# Substitutions in a minibinder against a SocA-like Panacea domain protein

The target was an antitoxin SocA-like Panacea domain-containing protein from Bacteroidota.

Target sequence: MSYNVIQVANWLIEKANNTENGDFITNLKLQKLLYYLQGYYLAVFEKPLFDDEIEAWQYGPVVPNAYYEFNAFGKNALQPTSEGIAQFTNDEEELLNEVFEVYNDFSAVGLMHRTHNEPTWKNIPTAKGSIITKERMTKFFKTRVNWDE

Starting binder: MEEKIKEILKKVDLENITKEEAKELIEKLADELGIPVKEKALEEVEDEDIFEQYKDAFIVLRDGNLEEFIDEVLYDLIRGKR

The predicted pose of the binder on its target:
């Protein structure tokens, strides 16, 4: 069973807003974090965290439904919506917390740049409707989780 | 404002920009937005990885559709890394 992407987004926003480092989460950063959560979840659990497609937009990967949900915030820090916060199992939360801790340390621009240089991005047209497939993400992110060293 | 940002970016050879030119560009963009530049943002440009991130962002802003993330990208560049 997959999760509601807005509830996953709310989970990310809650974690970011409770981080002592003082950096806030914007829509641009949210989209990049959603991409990394989905990628690692696909690699580890071999099923999608959420069913929504990820598209290759000019500023990096985007989940359109999540983008439009949070678009009104502009450059401002996001707040969770009334959709609720995703409730993960213990094993899922362990993985997703690790992914968050690694990637939340990057700026939004840093994550944009990073995704632009990853194999999942190469040779995909940059346009709304241009899908970074779950299969492509699974292949790439499995190389990331299988790295022992 | 968006047209002004694009005018500024088009005047620079972004593909061959130097670190000094990138610092000047950050200052000029901040001035256009009415936001003070943090000294840390200018210092971070000396880091080669950060410089490449900034160059990529400048190019995306020059060539891209500015409707969707312009404020976030510009603000992130002017603030620098935390």
């Amino acid at each position: 069973m997959s999760y509601n992407v807005i509830q996953v987004a709310n989970w990310l926003i809650e974690k970011a807003n409770n981080t002592e480092n003082g950096d806030f989460i914007t829509n641009l950063k949210l989209q990049k974090l959603l991409y990394y959560l989905q990628g690692y979840y696909l690699a580890v659990f071999e099923k999608p965290l959420f069913d929504d497609e990820i598209e290759a937009w000019q500023y990096g990967p985007v989940v359109p439904n999540a983008y439009y949900e949070f678009n009104a915030f502009g450059k401002n820090a996001l707040q969770p919506t009334s959709e609720g916060i995703a409730q993960f199992t213990n094993d899922e939360e362990e993985l997703l917390n690790e992914v968050f801790e690694v990637y939340n340390d990057f700026s939004a621009v840093g994550l944009m740049h990073r995704t632009h240089n990853e194999p999942t991005w190469k040779n995909i047209p940059t346009a709304k409707g241009s899908i970074i497939t779950k299969e492509r993400m699974t292949k790439f992110f499995k190389t990331r989780v299988n790295w022992d060293e | 404002m968006e047209e002004k940002i694009k005018e500024i970016l088009k005047k620079v050879d972004l593909e061959n920009i130097t670190k000094e030119e990138a610092k000047e560009l950050i200052e000029k963009l901040a001035d256009e937005l009415g936001i003070p530049v943090k000294e840390k943002a200018l210092e971070e440009v000396e880091d080669e990885d950060i410089f490449e991130q900034y160059k990529d962002a400048f190019i995306v802003l020059r060539d891209g559709n500015l409707e969707e993330f312009i404020d976030e990208v510009l603000y992130d560049l002017i603030r620098g890394k935390r």

All structures and effects on binding came from computational prediction, and none was measured.

## Round 1: E72F

Binder E72, in helix 5, hydrogen-bonded to target T26 and the backbone of N27 and L28, and lay against K75. E72F came out behind the starting design in the prediction. The variant could not be placed reliably on the target, possibly because a phenyl ring cannot accept those hydrogen bonds.

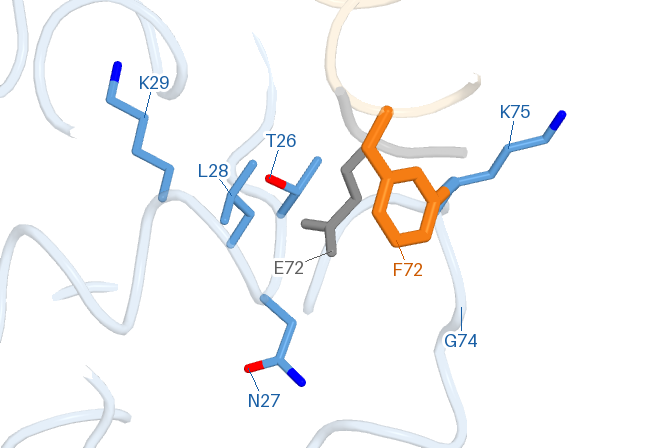
E72F beside target T26, N27, L28 and K75, with the old side chain gray, the new one orange and target residues blue. Only one of the repeated predictions is pictured each time, with dashes for its possible hydrogen bonds; the discussion ignores those that don't recur across predictions.

## Round 2: L66E

L66, in the binder loop between helices 4 and 5, only grazed target Y59. The prediction put L66E far ahead, making it the best design so far. E66 rested against target W57 and Q58 and formed hydrogen bonds involving both its own backbone and that of Q58. Binder L61 also reached target Y59, and binder F69 reached W57, suggesting a better seated loop.

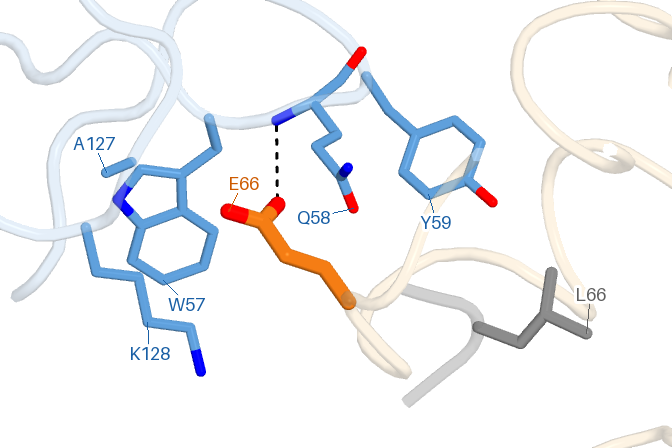
L66E near target W57, Q58, Y59 and K128, with the old binder superimposed on the new pose.

## Round 3: D63N/E66V/D76Y

Binder D63, in helix 4, had no stable target contact, while E66 held target W57 and Q58. Binder D76, in helix 5, hydrogen-bonded to the backbone of target V109, near the like-charged target D23. Together the substitutions fell far behind the best design so far.

N63 gained a backbone hydrogen bond to target Q58, but V66 lost its contacts, and Y76 touched V109 without the hydrogen bond. Either loss could have contributed.

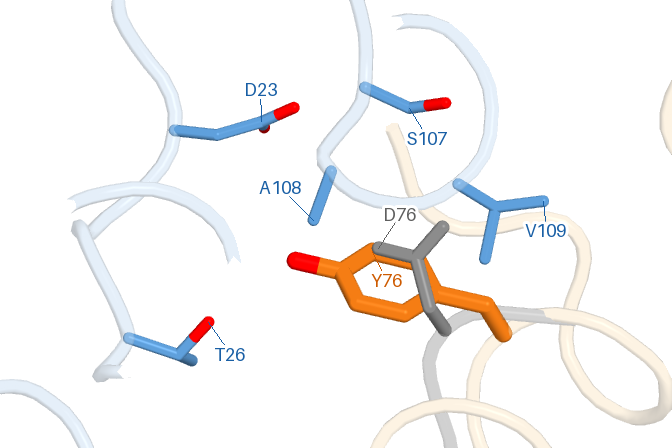
D76Y among target D23, S107, A108 and V109.

## Round 4: R62K/E66K/Y75D

Binder R62, in helix 4, had no lasting target contact, E66 engaged target W57 and Q58, and binder Y75, in helix 5, leaned on target K75. This combination came out behind in the prediction. K62 remained free and D75 still touched K75, but K66 let go of the target. That loss is a plausible cause, although E66K was not tested alone.

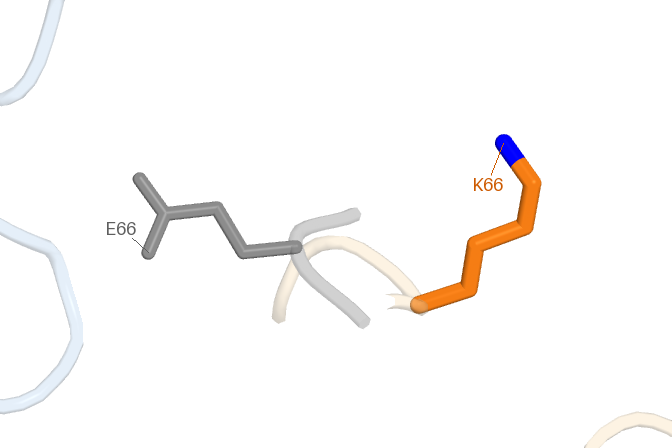
E66K with the old binder superimposed on the new pose and no target residue near enough to draw.

## Round 5: E66D

E66D shortened the binder's acidic side chain against target W57 and Q58 by one carbon. The variant trailed the best design so far. D66 kept one hydrogen bond to Q58, but neither it nor binder F69 touched W57. Negative charge alone therefore seemed insufficient without glutamate's reach.

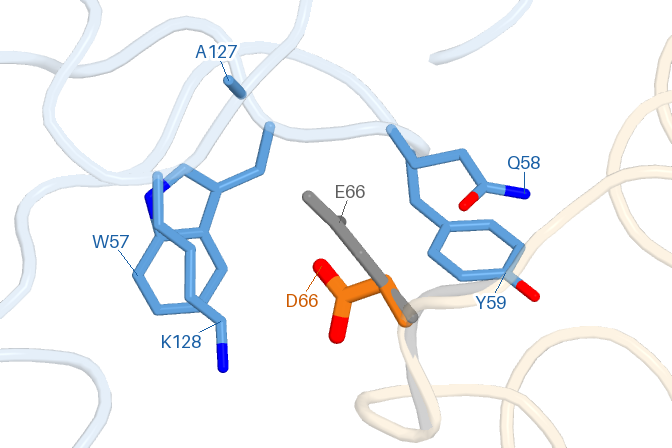
E66D beside target W57, Q58 and K128.

## Round 6: A57I

Binder A57, in helix 4, made only glancing contact with target V109 and M112. With A57I, the design landed far behind in the prediction. Isoleucine packed against both residues, but hydrogen bonds from binder D56 to target H116 and from binder N65 to target Q58 disappeared. The added bulk may have shifted the helix at its neighbours' expense.

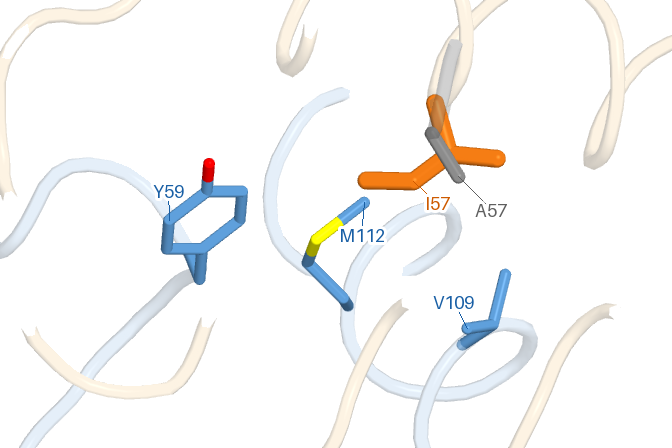
A57I facing target Y59, V109 and M112.

## Round 7: I35D/V45I/E52K

Binder I35, in a loop, and V45, in helix 3, had no stable target contacts, and E52, in helix 4, brushed target H113. The trio came out ahead and was carried forward with L66E.

The new residues touched the target no more than the old ones had. Elsewhere, binder D76 gained contact with target A108, and binder E72 lost contact with target K75. These changes do not explain the gain or single out a substitution.

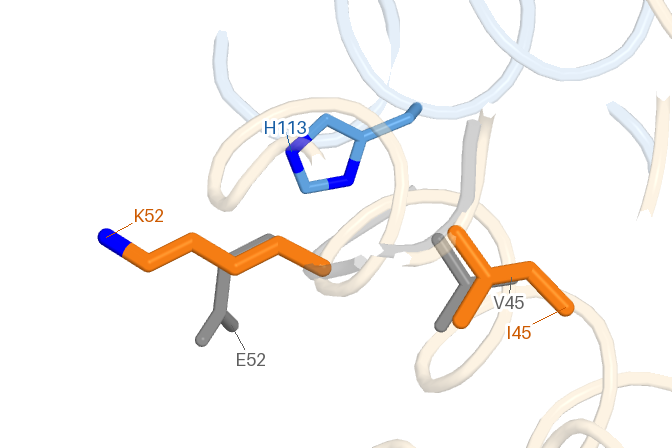
E52K and V45I, shown with target H113.

## Round 8: V60A

V60A trimmed a binder residue in helix 4 that sat against target Y59. It finished far behind the best design so far. No dependable bound arrangement emerged, suggesting that valine's two methyl groups supplied important packing against the ring.

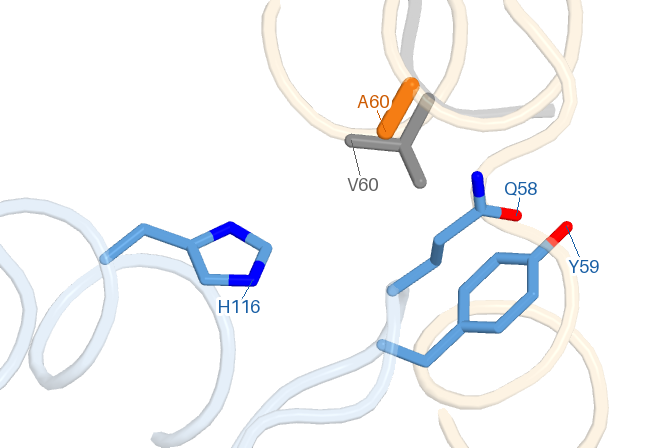
V60A near target Q58, Y59 and H116, with the variant superimposed on the earlier pose.

## Round 9: E66F

E66F put an aromatic ring in place of the binder glutamate that contacted target W57 and Q58. The prediction left it far behind. F66 only skimmed Q58 and Y59, and binder F69 lost W57. Hydrophobic bulk apparently could not replace the hydrogen bonds.

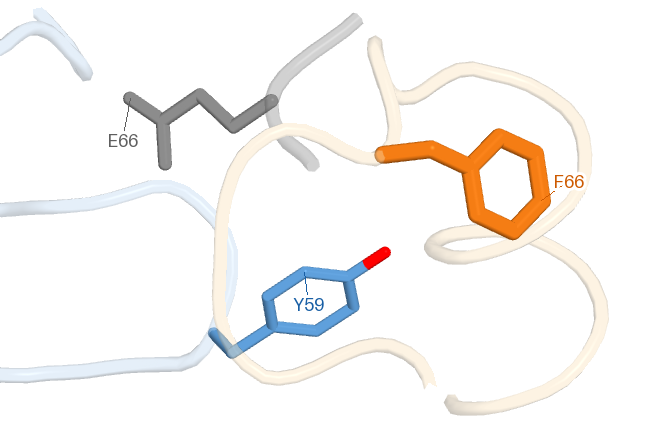
E66F near target Y59, with the old binder superimposed on the new pose.

## Round 10: L77T

Binder L77, in helix 5, rested on target V109. L77T came out far behind in the prediction. The binder's placement became uncertain, perhaps because the shorter, more polar threonine could not maintain this hydrophobic contact and is less suited to a helix.

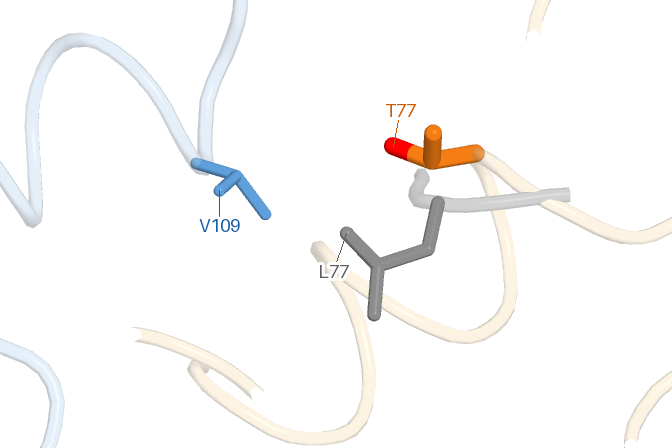
L77T beside target V109, with the variant superimposed on the earlier pose.

## Round 11: I70A

Binder I70, in helix 5, was one of several side chains surrounding target Y59. I70A fell behind the best design so far. Alanine hardly reached the ring, and binder E66 lost contact with target W57, so thinner packing around Y59 was the likely cost.

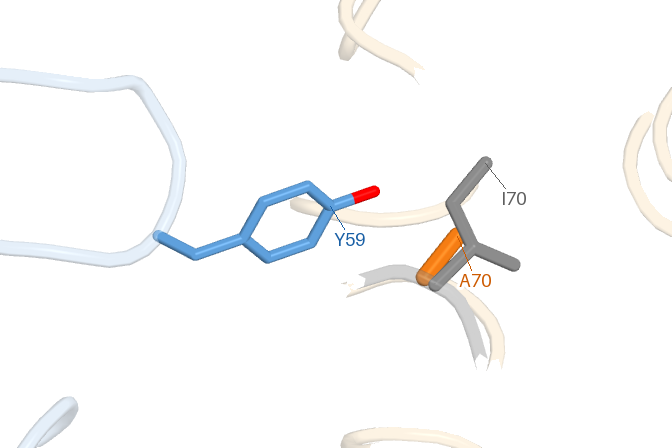
I70A next to target Y59.

## Round 12: R79Y

Binder R79, in helix 5, lay against target F24. R79Y moved ahead in the prediction and joined the substitutions already kept. Y79 had no persistent target contact, and binder D76 no longer touched target A108, so the contacts leave this gain unexplained.

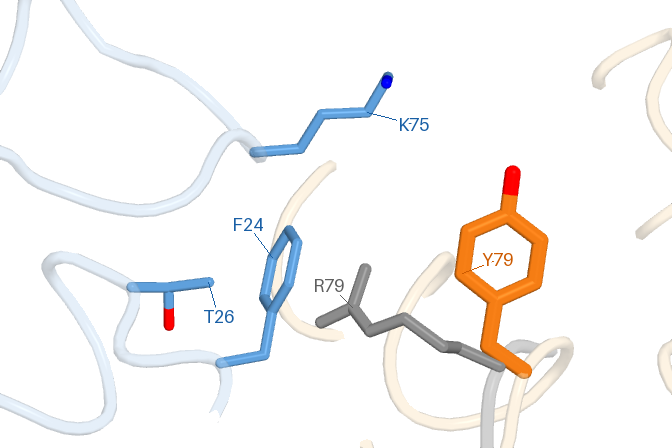
R79Y with target F24, T26 and K75.

## Round 13: E72Y

In the best design so far, binder E72 touched target L28, G74 and K75. Against that design, E72Y came out far behind. Tyrosine kept those contacts and added N27 and a hydrogen bond to the G74 backbone, while binder K81 lost target D105. The cause was unclear, but together with E72F this suggested that the site tolerates an acid better than an aromatic ring, perhaps owing to the positive K75.

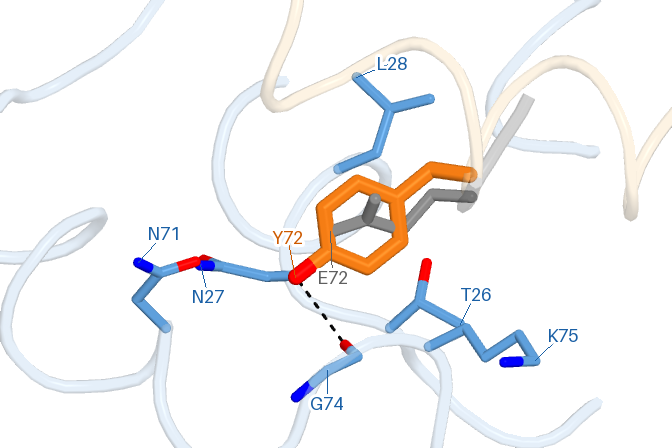
E72Y among target N27, L28, G74 and K75.

## Round 14: E66N

E66N swapped the binder glutamate on target W57 and Q58 for a shorter, neutral amide. The variant ended up behind in the prediction. N66 made only marginal contact with Q58 and Y59, probably lacking the length and charge to hold the loop as glutamate did.

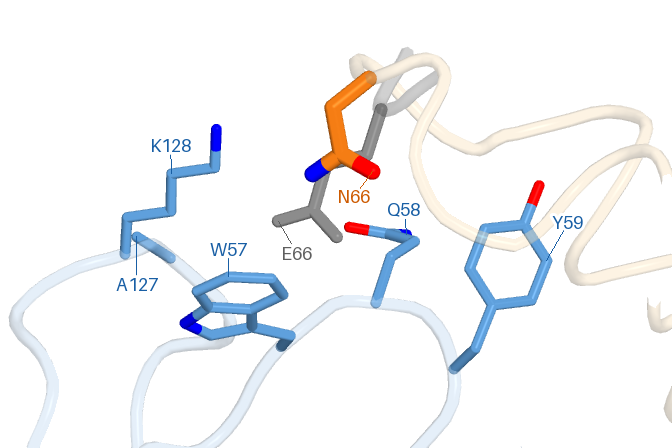
E66N near target W57, Q58 and Y59.

## Round 15: V73A

Binder V73, in helix 5, pressed against target Y59. V73A dropped far behind the best design so far. As with V60A, no trustworthy pose was found, consistent with a need for close hydrophobic packing around Y59.

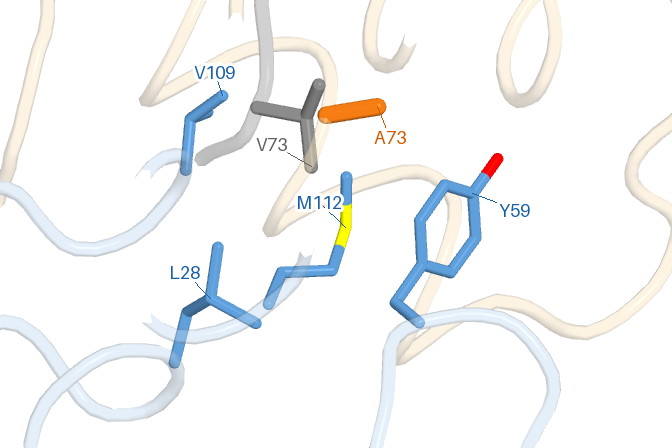
V73A near target L28, Y59, V109 and M112, with the variant superimposed on the earlier pose.

## Round 16: F69Y

F69, in the binder loop before helix 5, nestled among target N27, L28, W57, Y59, V62 and Y67. Adding a hydroxyl through F69Y put the design far behind in the prediction. Y69 kept all these contacts except W57, while binder E66 also lost W57 and binder I70 lost Y59. The largely hydrophobic pocket probably could not house the hydroxyl without displacing the loop.

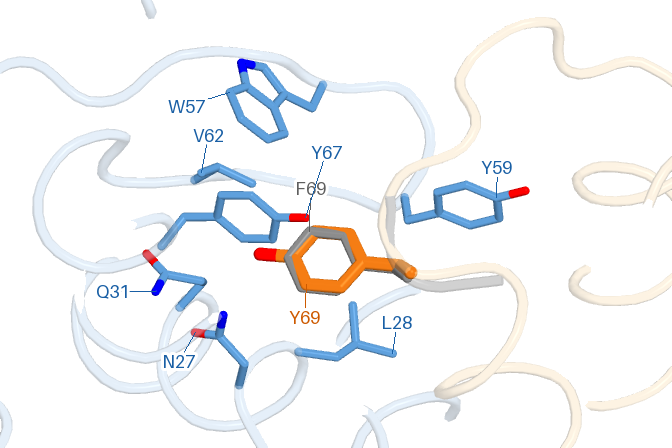
F69Y surrounded by target N27, L28, W57, Y59, V62 and Y67.

## The final design and what the target wants

The overall best design carried I35D/V45I/E52K/L66E/R79Y. It came out far ahead of the start, with a confidently predicted interface.

Final binder: MEEKIKEILKKVDLENITKEEAKELIEKLADELGDPVKEKALEEIEDEDIFKQYKDAFIVLRDGNEEEFIDEVLYDLIYGKR

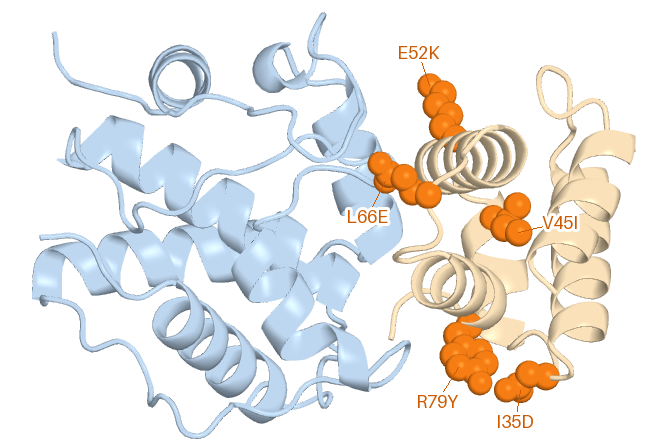
The final complex, with the target pale blue, the binder pale orange and the substituted side chains as orange spheres.

The predictions favored a hydrophobic centre on the binder: phenylalanine at 69 in the pocket lined by target L28, W57, V62 and Y67, branched side chains at 60, 70 and 73 around target Y59, and leucine at 77 on target V109. Beside that centre, they favored glutamate at binder position 66, against target W57 and Q58, over every alternative tried, and glutamate at 72 over aromatic residues. Binder D56 and D76 kept modelled hydrogen bonds to target H113 and the V109 backbone, respectively, although neither was tested alone.

The predictions argued against shrinking the hydrophobic side chains, adding a hydroxyl at 69, or enlarging binder A57 to isoleucine. Extra contacts at a substituted residue did not by themselves mean better predicted binding.